Researcher: The target is a type II toxin-antitoxin system VapC family toxin from Synechococcaceae: MKLLLDSHVLLWWWCCPALLSSKVQALLQALDQPVVVSAATLWELSRAVENGELPELAPVVWELPQLVLDEGFAILAIHAQHSLLAGQWHTRGKHPQPDAADRCLLAQAQSEGLSLVSSDLALRGHGVPVIW

The starting nanobody, numbered sequentially rather than by an antibody scheme, is: QVQLVESGGGLVQAGGSLRLSCGASGTFSDISIVGWYRQASGKQRELVASIFLRGGGLYADSVKGRFTISRDNAKNTVYLQMNSLKPEDTAVYYCKALILTYENSYHYWGQGTQVTVSS

Predicted starting complex, target first:
């Protein structure tokens, strides 16, 4: 089983692990399962630094990939087929609907056979396993 | 709501040291990220150092190797150890807390403490 982290999960792991479920905390601490962080998550964090939501991370923004690797996690690039699948992502039941970044994560998880780690209800019911 | 209180500022000779403290109180006991900022007279406020719970200290280039940020989670207090101080370090120093929740982020600023480095 390979785990793909939602962007909030990586941020909370670094900054406020108490927001993670006890199950998720144990998974990230043990690392018995491969843990993957999407390049889309790095884009979201970089944007949050630039737009003033996370200015305290500005000194490290260019080192975020190394910080991910230092945790024992891997980085998943966004391939063209991930982007195309995300763009064509069909949603049933219109609420809650995943946003564009979440559709990229869903597409990557489906294409690569990953289980998504997230507390976000919008990610459930899309044919991708969601752990919380 | 969180109240932040800085302390430890003062007058020091160039080459000397000071230790700043930022204590937090109020509704939230855990702070996700703390930053130290400074504002010299006539200048924009700038980030000096920051720390998050699982991370080490992050530093502006101008202070790397001289300043060290640290955190005492039991006291919910963050320290900035400032060594090898230079006159250009003269500024009002502010701590800033960022508190993350499931739904929001909250930003809190202290009132500031003056640091003056004489030549």
């Amino acid at each position: 089983m390979k785990l793909l982290l939602d962007s909030h999960v990586l941020l909370w792991w670094w900054c406020c692990p108490a927001l993670l479920s006890s199950k998720v905390q144990a998974l990230l601490q043990a690392l018995d399962q491969p843990v993957v962080v999407s390049a889309a998550t790095l884009w979201e964090l970089s944007r949050a630094v630039e737009n003033g939501e996370l200015p305290e991370l500005a000194p490290v923004v260019w080192e975020l990939p190394q910080l991910v690797l230092d945790e024992g996690f891997a980085i998943l690039a966004i391939h063209a087929q991930h982007s195309l699948l995300a763009g064509q992502w069909h949603t049933r039941g219109k609420h809650p609907q995943p946003d564009a970044a979440d559709r990229c994560l869903l597409a990557q998880a489906q294409s690569e056979g990953l289980s998504l780690v997230s507390s976000d209800l919008a990610l459930r019911g899309h044919g991708v396993p969601v752990i919380w | 709501q969180v109240q932040l209180v800085e302390s430890g500022g003062g007058l020091v000779q160039a080459g000397g040291s000071l230790r700043l403290s930022c204590g937090a109180s109020g509704t939230f006991s855990d702070i996700s990220i703390v930053g130290w900022y400074r504002q010299a007279s006539g200048k924009q406020r700038e980030l000096v150092a920051s720390i998050f719970l699982r991370g080490g200290g992050l530093y502006a280039d101008s202070v790397k190797g001289r300043f060290t940020i640290s955190r005492d989670n039991a006291k919910n207090t963050v320290y900035l150890q400032m060594n090898s101080l230079k006159p250009e370090d003269t500024a009002v120093y502010y701590c800033k807390a960022l508190i993350l929740t499931y739904e929001n982020s909250y930003h809190y600023w202290g009132q500031g403490t003056q640091v003056t480095v004489s030549s």

Modeller: All structures and binding outcomes here are computed predictions, not measurements.

Researcher: What happens with L53N and L98E?

Modeller: The binder's Leu53, in CDR2, rests on target Cys15 and Pro17, while its Leu98, in CDR3, only grazes target Glu53, Leu54 and Glu56. Predicted binding is far weaker, so the starting sequence remains the working design. No reliable pose emerges. One plausible cause is repulsion between the new glutamate and the two target glutamates.

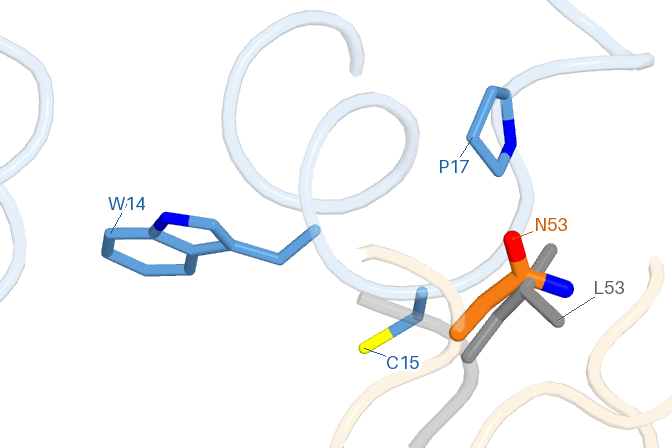
L53N near target Trp14, Cys15 and Pro17, with the old side chain gray, the new one orange and the target blue. Throughout, dashed lines are the polar contacts of just the one model drawn; the text follows the consensus of the predictions, so the two can differ.

Researcher: And L53N with L98K and L100Y?

Modeller: The additional site, Leu100 in CDR3, touches target Leu11. This step is predicted to boost binding, and all three mutations enter the working design. Asn53 keeps the leucine's contacts, Tyr100 reaches target Leu11, Cys15 and Cys16, and Lys98 forms a salt bridge with target Glu56 and a hydrogen bond to the Glu53 backbone. Positive charge probably suits this acidic patch, though the gain belongs to the three together.

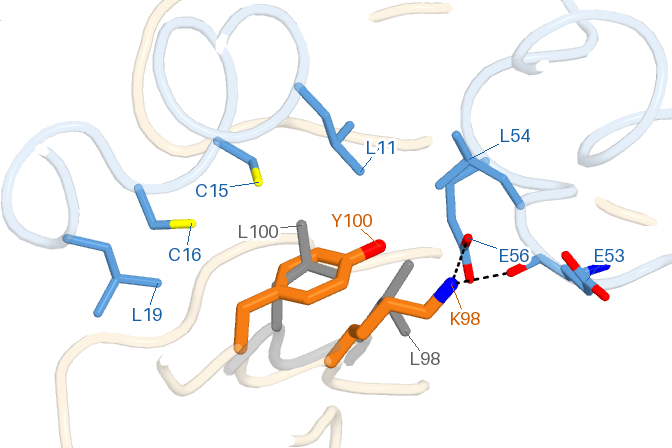
L100Y and L98K near target Leu11, Cys15, Cys16, Glu53 and Glu56.

Researcher: What about S32I, R54S and L58I?

Modeller: Ser32, in CDR1, touches target Cys15 and Cys16. In CDR2, Leu58 covers target Leu57, Pro59 and Val60, while Arg54 lies against target Trp13, Trp14 and Pro17, hydrogen-bonds to Trp14 backbone to backbone, and pairs with Glu71. The variant scores far below the working design and is dropped. Its placement is uncertain, but serine could replace neither arginine's reach nor its charge.

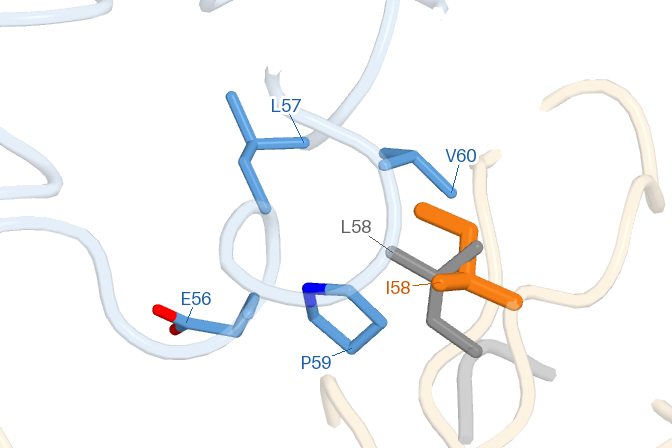
L58I near target Leu57, Pro59 and Val60.

Researcher: How do I31L, Y102H and H107S fare?

Modeller: Ile31 in CDR1 and His107 in CDR3 have no steady target contact. Tyr102, in CDR3, leans on target Trp12 and Leu19 and hydrogen-bonds to the Leu19 backbone. Predicted binding is stronger, and all three are kept. His102 preserves those interactions, Leu31 brushes target Cys15, and Ser107 stays clear. Such similar contacts don't explain the gain.

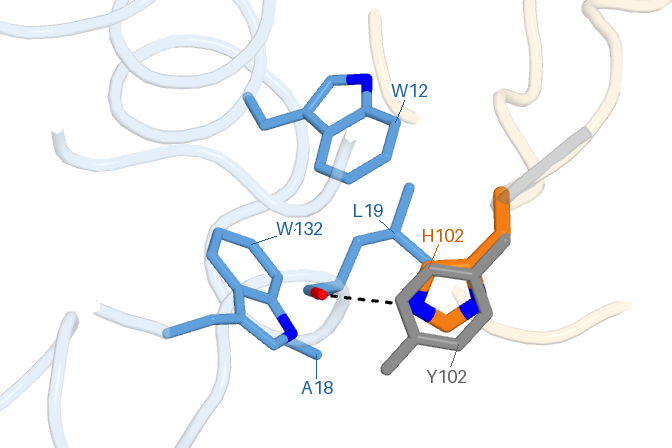
Y102H near target Trp12 and Leu19.

Researcher: Next are S32Y and F52I.

Modeller: Ser32 sits against target Cys15, and Phe52, in CDR2, contacts target Trp14, Cys15, Glu56 and Leu57. The pair is predicted to be very harmful and is discarded. There is no dependable pose. Tyrosine may crowd the space that serine occupies, and branched isoleucine may fit poorly where a flat ring lay.

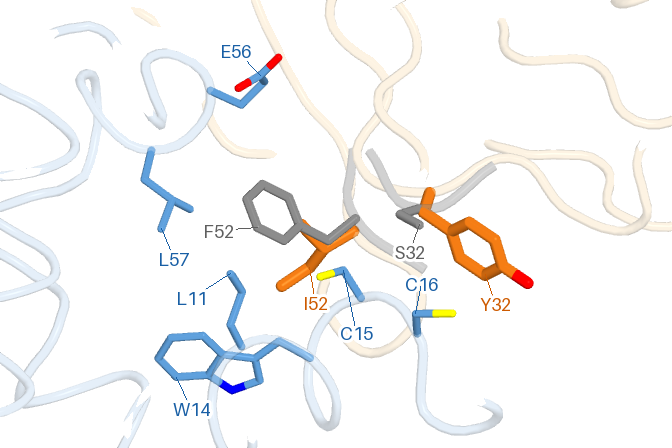
F52I and S32Y near target Trp14, Cys15, Glu56 and Leu57.

Researcher: What do S32W, L58D and Y59M do?

Modeller: Ser32 touches target Cys15, Leu58 covers the target's Leu57, Pro59 and Val60, and Tyr59, also in CDR2, skims Pro59. Together they are predicted to diminish binding sharply, so none is retained. The complex is unresolved. Aspartate would put a charge against a hydrophobic patch, and tryptophan may be too bulky at position 32.

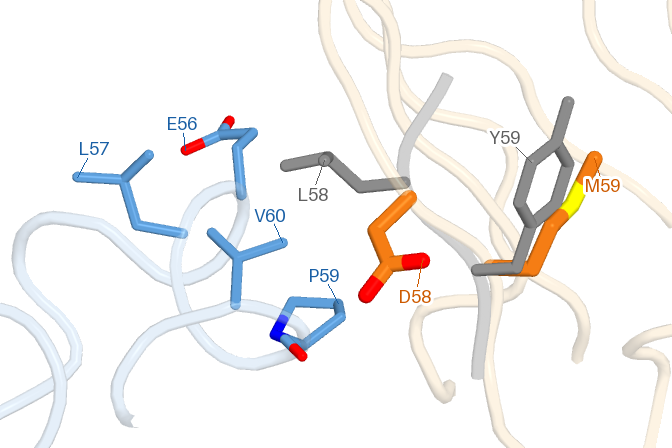
L58D and Y59M near target Leu57, Pro59 and Val60.

Researcher: Suppose the mutations are S32G and F52W.

Modeller: These replace the serine on target Cys15 and the phenylalanine among target Trp14, Cys15, Glu56 and Leu57. Predicted binding is much weaker, and the working design stands. Gly32 hardly reaches Cys15. Trp52 gains target Leu67 but loses Glu56, and the binder's Lys98 loses its salt bridge. A few contacts appear elsewhere, but they apparently cannot offset the looser hold on Glu56.

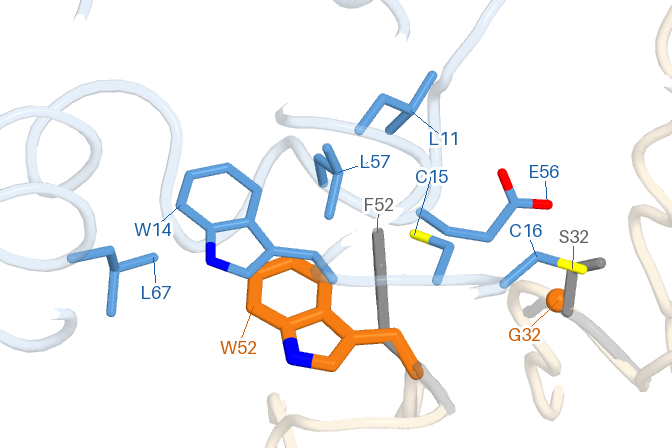
F52W and S32G near target Trp14, Cys15, Glu56, Leu57 and Leu67.

Researcher: What about S50G, R54K and Y100R?

Modeller: Ser50, in CDR2, touches target Glu56 and hydrogen-bonds to its backbone. Arg54 spans target Trp13, Trp14, Pro17 and Glu71, and Tyr100 covers target Leu11, Cys15 and Cys16. This combination scores well below the working design and is left behind, with no trustworthy pose. Glycine has no hydroxyl, lysine lacks arginine's flat guanidinium group, and Arg100 brings charge to a nonpolar surface. Any of these could matter.

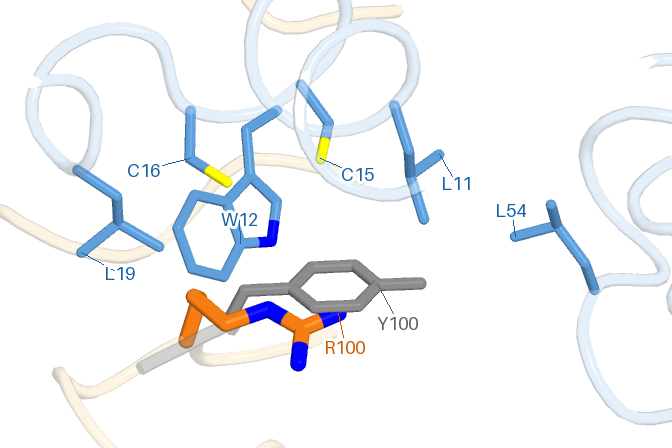
Y100R, overlaid on the working design's pose, near target Leu11, Cys15 and Cys16.

Researcher: And S50G with F52I and Y100W?

Modeller: Ser50 and Phe52 both meet target Glu56, and Phe52 and Tyr100 both meet target Cys15. A large loss of binding is predicted, so the step is set aside. The binder finds no settled position, perhaps because it gives up a hydroxyl and a ring beside Glu56 at once. Tryptophan's own effect can't be separated out.

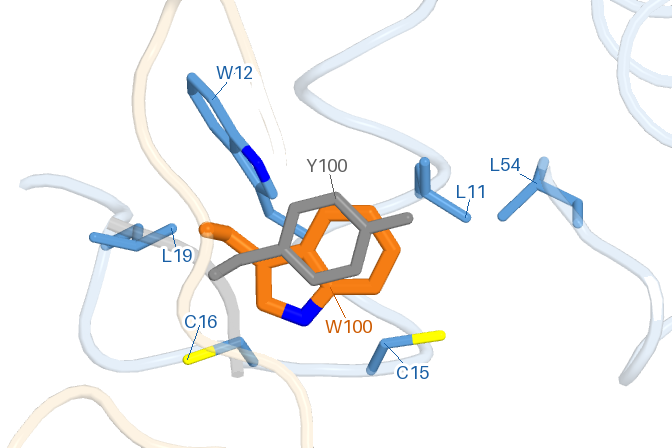
Y100W near target Leu11, Trp12, Cys15 and Leu54.

Researcher: How about K98R with Y100W?

Modeller: Lys98 engages target Glu56 and the Glu53 backbone, and Tyr100 lies on target Leu11, Cys15 and Cys16. Predicted binding is far weaker, and neither mutation stays. Arg98 keeps both polar interactions, and Trp100 touches target Leu11, Trp12, Cys15 and Leu54. However, the binder's framework Tyr37 loses its hydrogen bond to Glu56, and Leu58 leaves target Leu57. The larger side chains may disturb the fit farther along the interface.

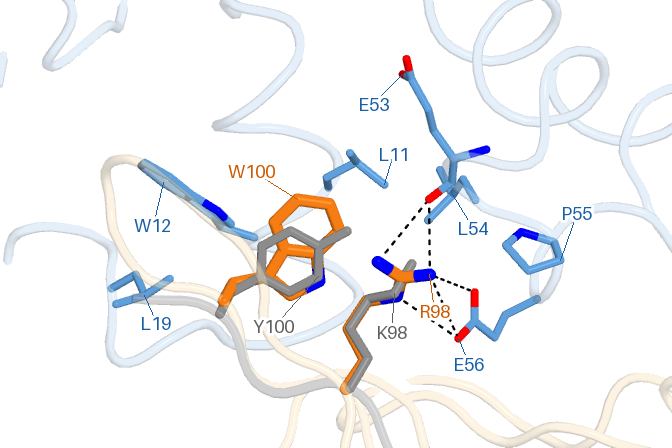
Y100W and K98R near target Leu11, Trp12, Glu53, Leu54 and Glu56.

Researcher: What comes of L31V, I33V and F52M?

Modeller: In CDR1, Leu31 grazes target Cys15, and Ile33 touches both Cys15 and Glu56. Phe52 shares those two partners, plus target Trp14 and Leu57. The variant scores below the working design and is not adopted. Val31 loses contact, Val33 keeps its partners, and Met52 misses Glu56. The binder's Tyr100 gains a hydrogen bond to Glu56, but Tyr37 loses its own and Lys96 loses a salt bridge there, which may explain the decline.

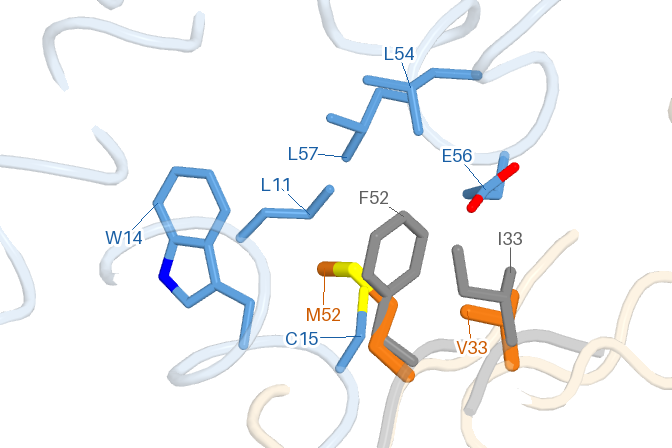
F52M and I33V near target Trp14, Cys15, Glu56 and Leu57.

Researcher: What about S29E and S105V?

Modeller: Neither Ser29 in CDR1 nor Ser105 in CDR3 steadily touches the target. The pair is predicted to be helpful and joins the working design. The new residues make no steady contact either, while Lys98 now also rests against target Glu56 and Tyr100 lets go of target Cys16. An indirect effect on loop shape is possible, but the contacts give no clear reason.

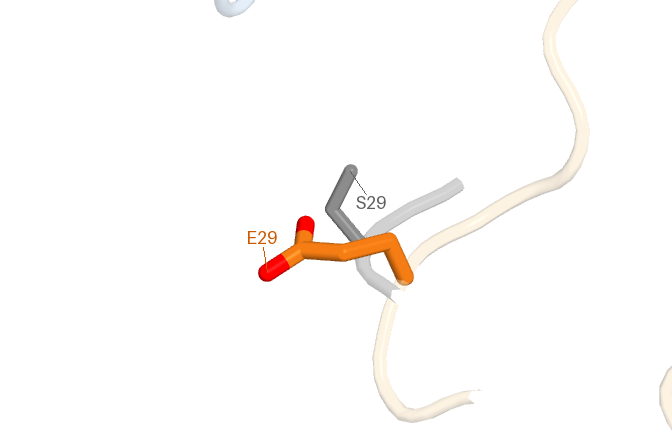
S29E, with no target residue close enough to be drawn.

Researcher: Take S50T, Y59A and H102S.

Modeller: Ser50 hydrogen-bonds to the target's Glu56 backbone, Tyr59 skims target Pro59, and His102 holds target Trp12 and Leu19. These mutations are predicted to diminish binding greatly and are not kept. Thr50 only brushes Glu56, Ala59 loses contact, and Ser102 scarcely reaches Leu19. Both backbone hydrogen bonds vanish, as does Tyr37's bond to Glu56. Threonine's extra methyl may be awkward, and serine seems too short to replace a ring.

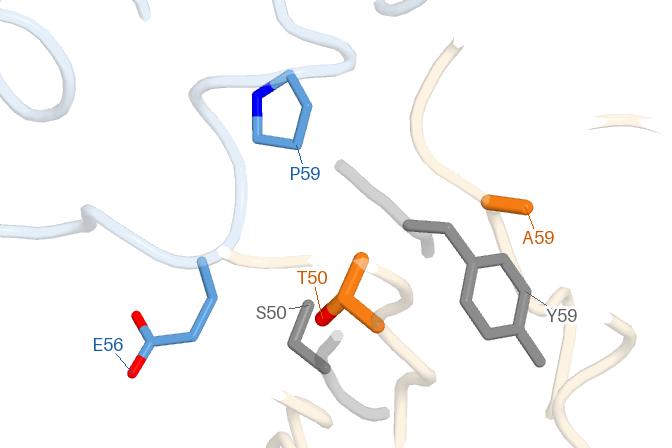
S50T and Y59A near target Glu56 and Pro59.

Researcher: And F52N, N53Y and L58V?

Modeller: All are in CDR2, where Phe52 spans target Trp14, Cys15, Glu56 and Leu57, Asn53 touches target Cys15 and Pro17, and Leu58 covers target Leu57, Pro59 and Val60. The result scores far below the working design, which is unchanged. No convincing pose forms. Asn52 and Val58 both offer less hydrophobic surface, a likely cost here.

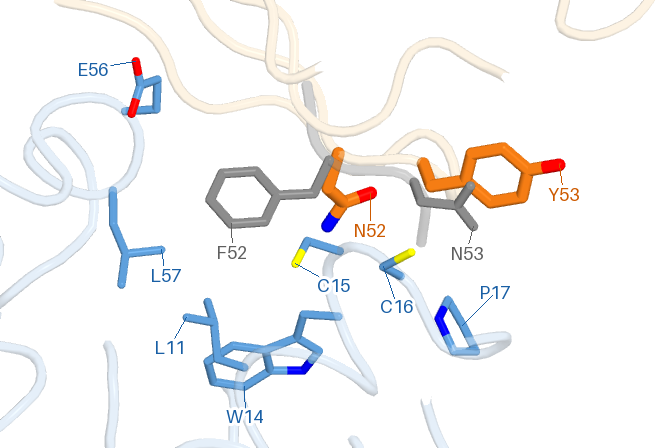
F52N and N53Y, overlaid on the working design's pose, near target Trp14, Cys15, Pro17 and Leu57.

Researcher: What happens with S50R and K98H?

Modeller: Ser50 bonds to the backbone of target Glu56, and Lys98 pairs with its side chain. The step is predicted to be strongly harmful and is abandoned. With no reliable structure, I can only infer that arginine is too large for serine's place, or that shorter, mostly neutral histidine cannot sustain the salt bridge.

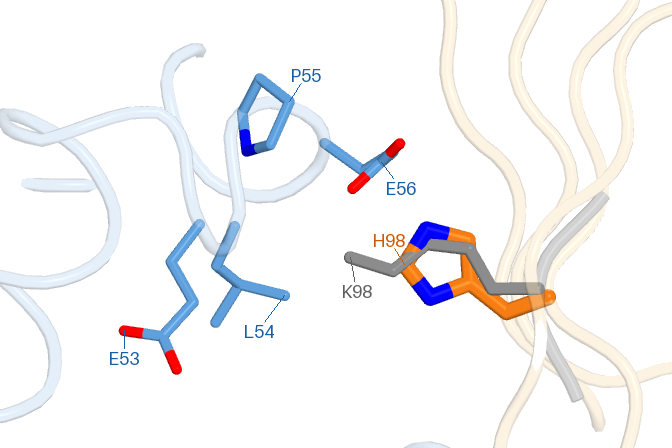
K98H, overlaid on the working design's pose, near target Glu53, Leu54 and Glu56.

Researcher: How do L58V, K98E and N104S fare?

Modeller: Leu58 sits on target Leu57, Pro59 and Val60, Lys98 grips target Glu53 and Glu56, and Asn104, in CDR3, has no steady partner. Predicted binding is much weaker, so all three are dropped. The pose shifts, putting Val58 on target Val60, Glu63 and Leu67, while Ser104 stays clear. Glu98 still touches Glu56 but loses both polar interactions, and the binder's Tyr37 and Ser50 lose their hydrogen bonds to Glu56. Charge repulsion is again a plausible contributor.

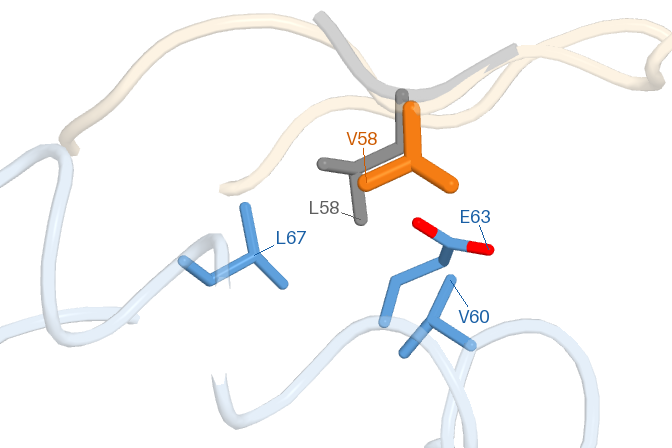
L58V, with the old binder laid onto the new pose, near target Val60, Glu63 and Leu67.

Researcher: What about I33R, Y59I and K98N?

Modeller: Ile33 touches target Cys15 and Glu56, Tyr59 grazes target Pro59, and Lys98 forms its salt bridge with Glu56. This variant scores well below the working design and is passed over. Its pose is uncertain. Asparagine removes the charge at position 98, and arginine may be too long and polar for isoleucine's place.

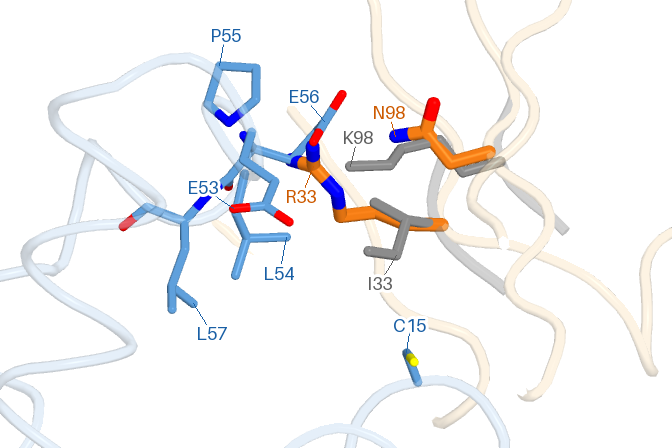
I33R and K98N, overlaid on the working design's pose, near target Cys15, Glu53 and Glu56.

Researcher: And I33L, Y100F and T101I?

Modeller: Ile33 meets target Cys15 and Glu56, Tyr100 lies on target Leu11 and Cys15, and Thr101, in CDR3, brushes target Trp12 and Leu19. Binding is predicted to be far weaker, and the mutations are not carried forward. No dependable pose emerges, and the earlier contacts don't explain why such modest changes cost so much.

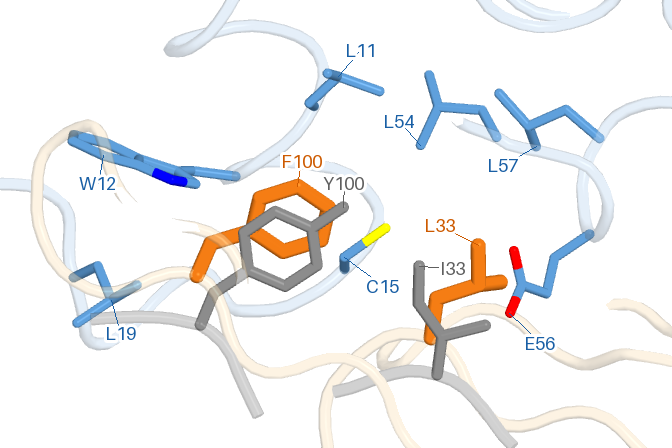
Y100F and I33L near target Leu11, Cys15 and Glu56.

Researcher: Which design is best overall?

Modeller: It is the working design carrying S29E, I31L, L53N, L98K, L100Y, Y102H, S105V and H107S. It scores far above the start, with a confidently predicted interface: QVQLVESGGGLVQAGGSLRLSCGASGTFEDLSIVGWYRQASGKQRELVASIFNRGGGLYADSVKGRFTISRDNAKNTVYLQMNSLKPEDTAVYYCKAKIYTHENVYSYWGQGTQVTVSS

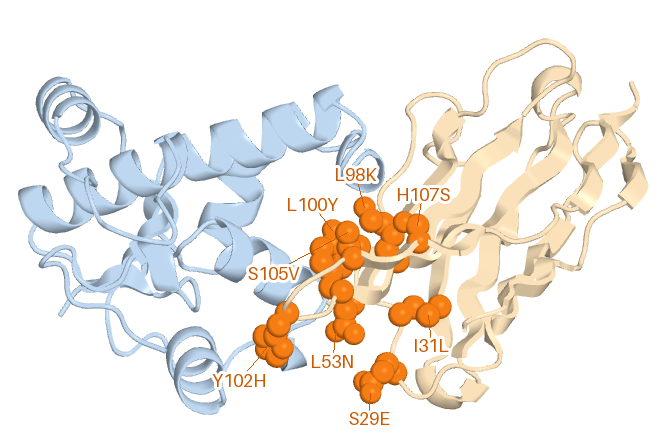
The final complex, with the target pale blue, the binder pale orange and the side chains that differ from the start as orange spheres.

Researcher: What does this target want from a binder?

Modeller: The predictions favor surrounding target Glu56, with hydrogen bonds from the binder's Tyr37 and Ser50, salt bridges from Lys96 and Lys98, and packing from Ile33 and framework Leu47. They also favor covering the helical stretch from target Leu11 to Leu19 with rings at binder positions 52, 100 and 102: phenylalanine, tyrosine and histidine in the best design. The binder's Arg54 links that stretch to target Glu71, and its Leu58 covers target Leu57, Pro59 and Val60.

The predictions disfavor variants with negative charge at binder positions 58 or 98, bulk at 32, or replacements for Ser50, Phe52 or Arg54. Because mutations came in groups, these preferences are inferences. More contact is not automatically better: in every variant where Tyr37 is seen to lose its hydrogen bond to target Glu56, predicted binding falls, whatever is gained elsewhere.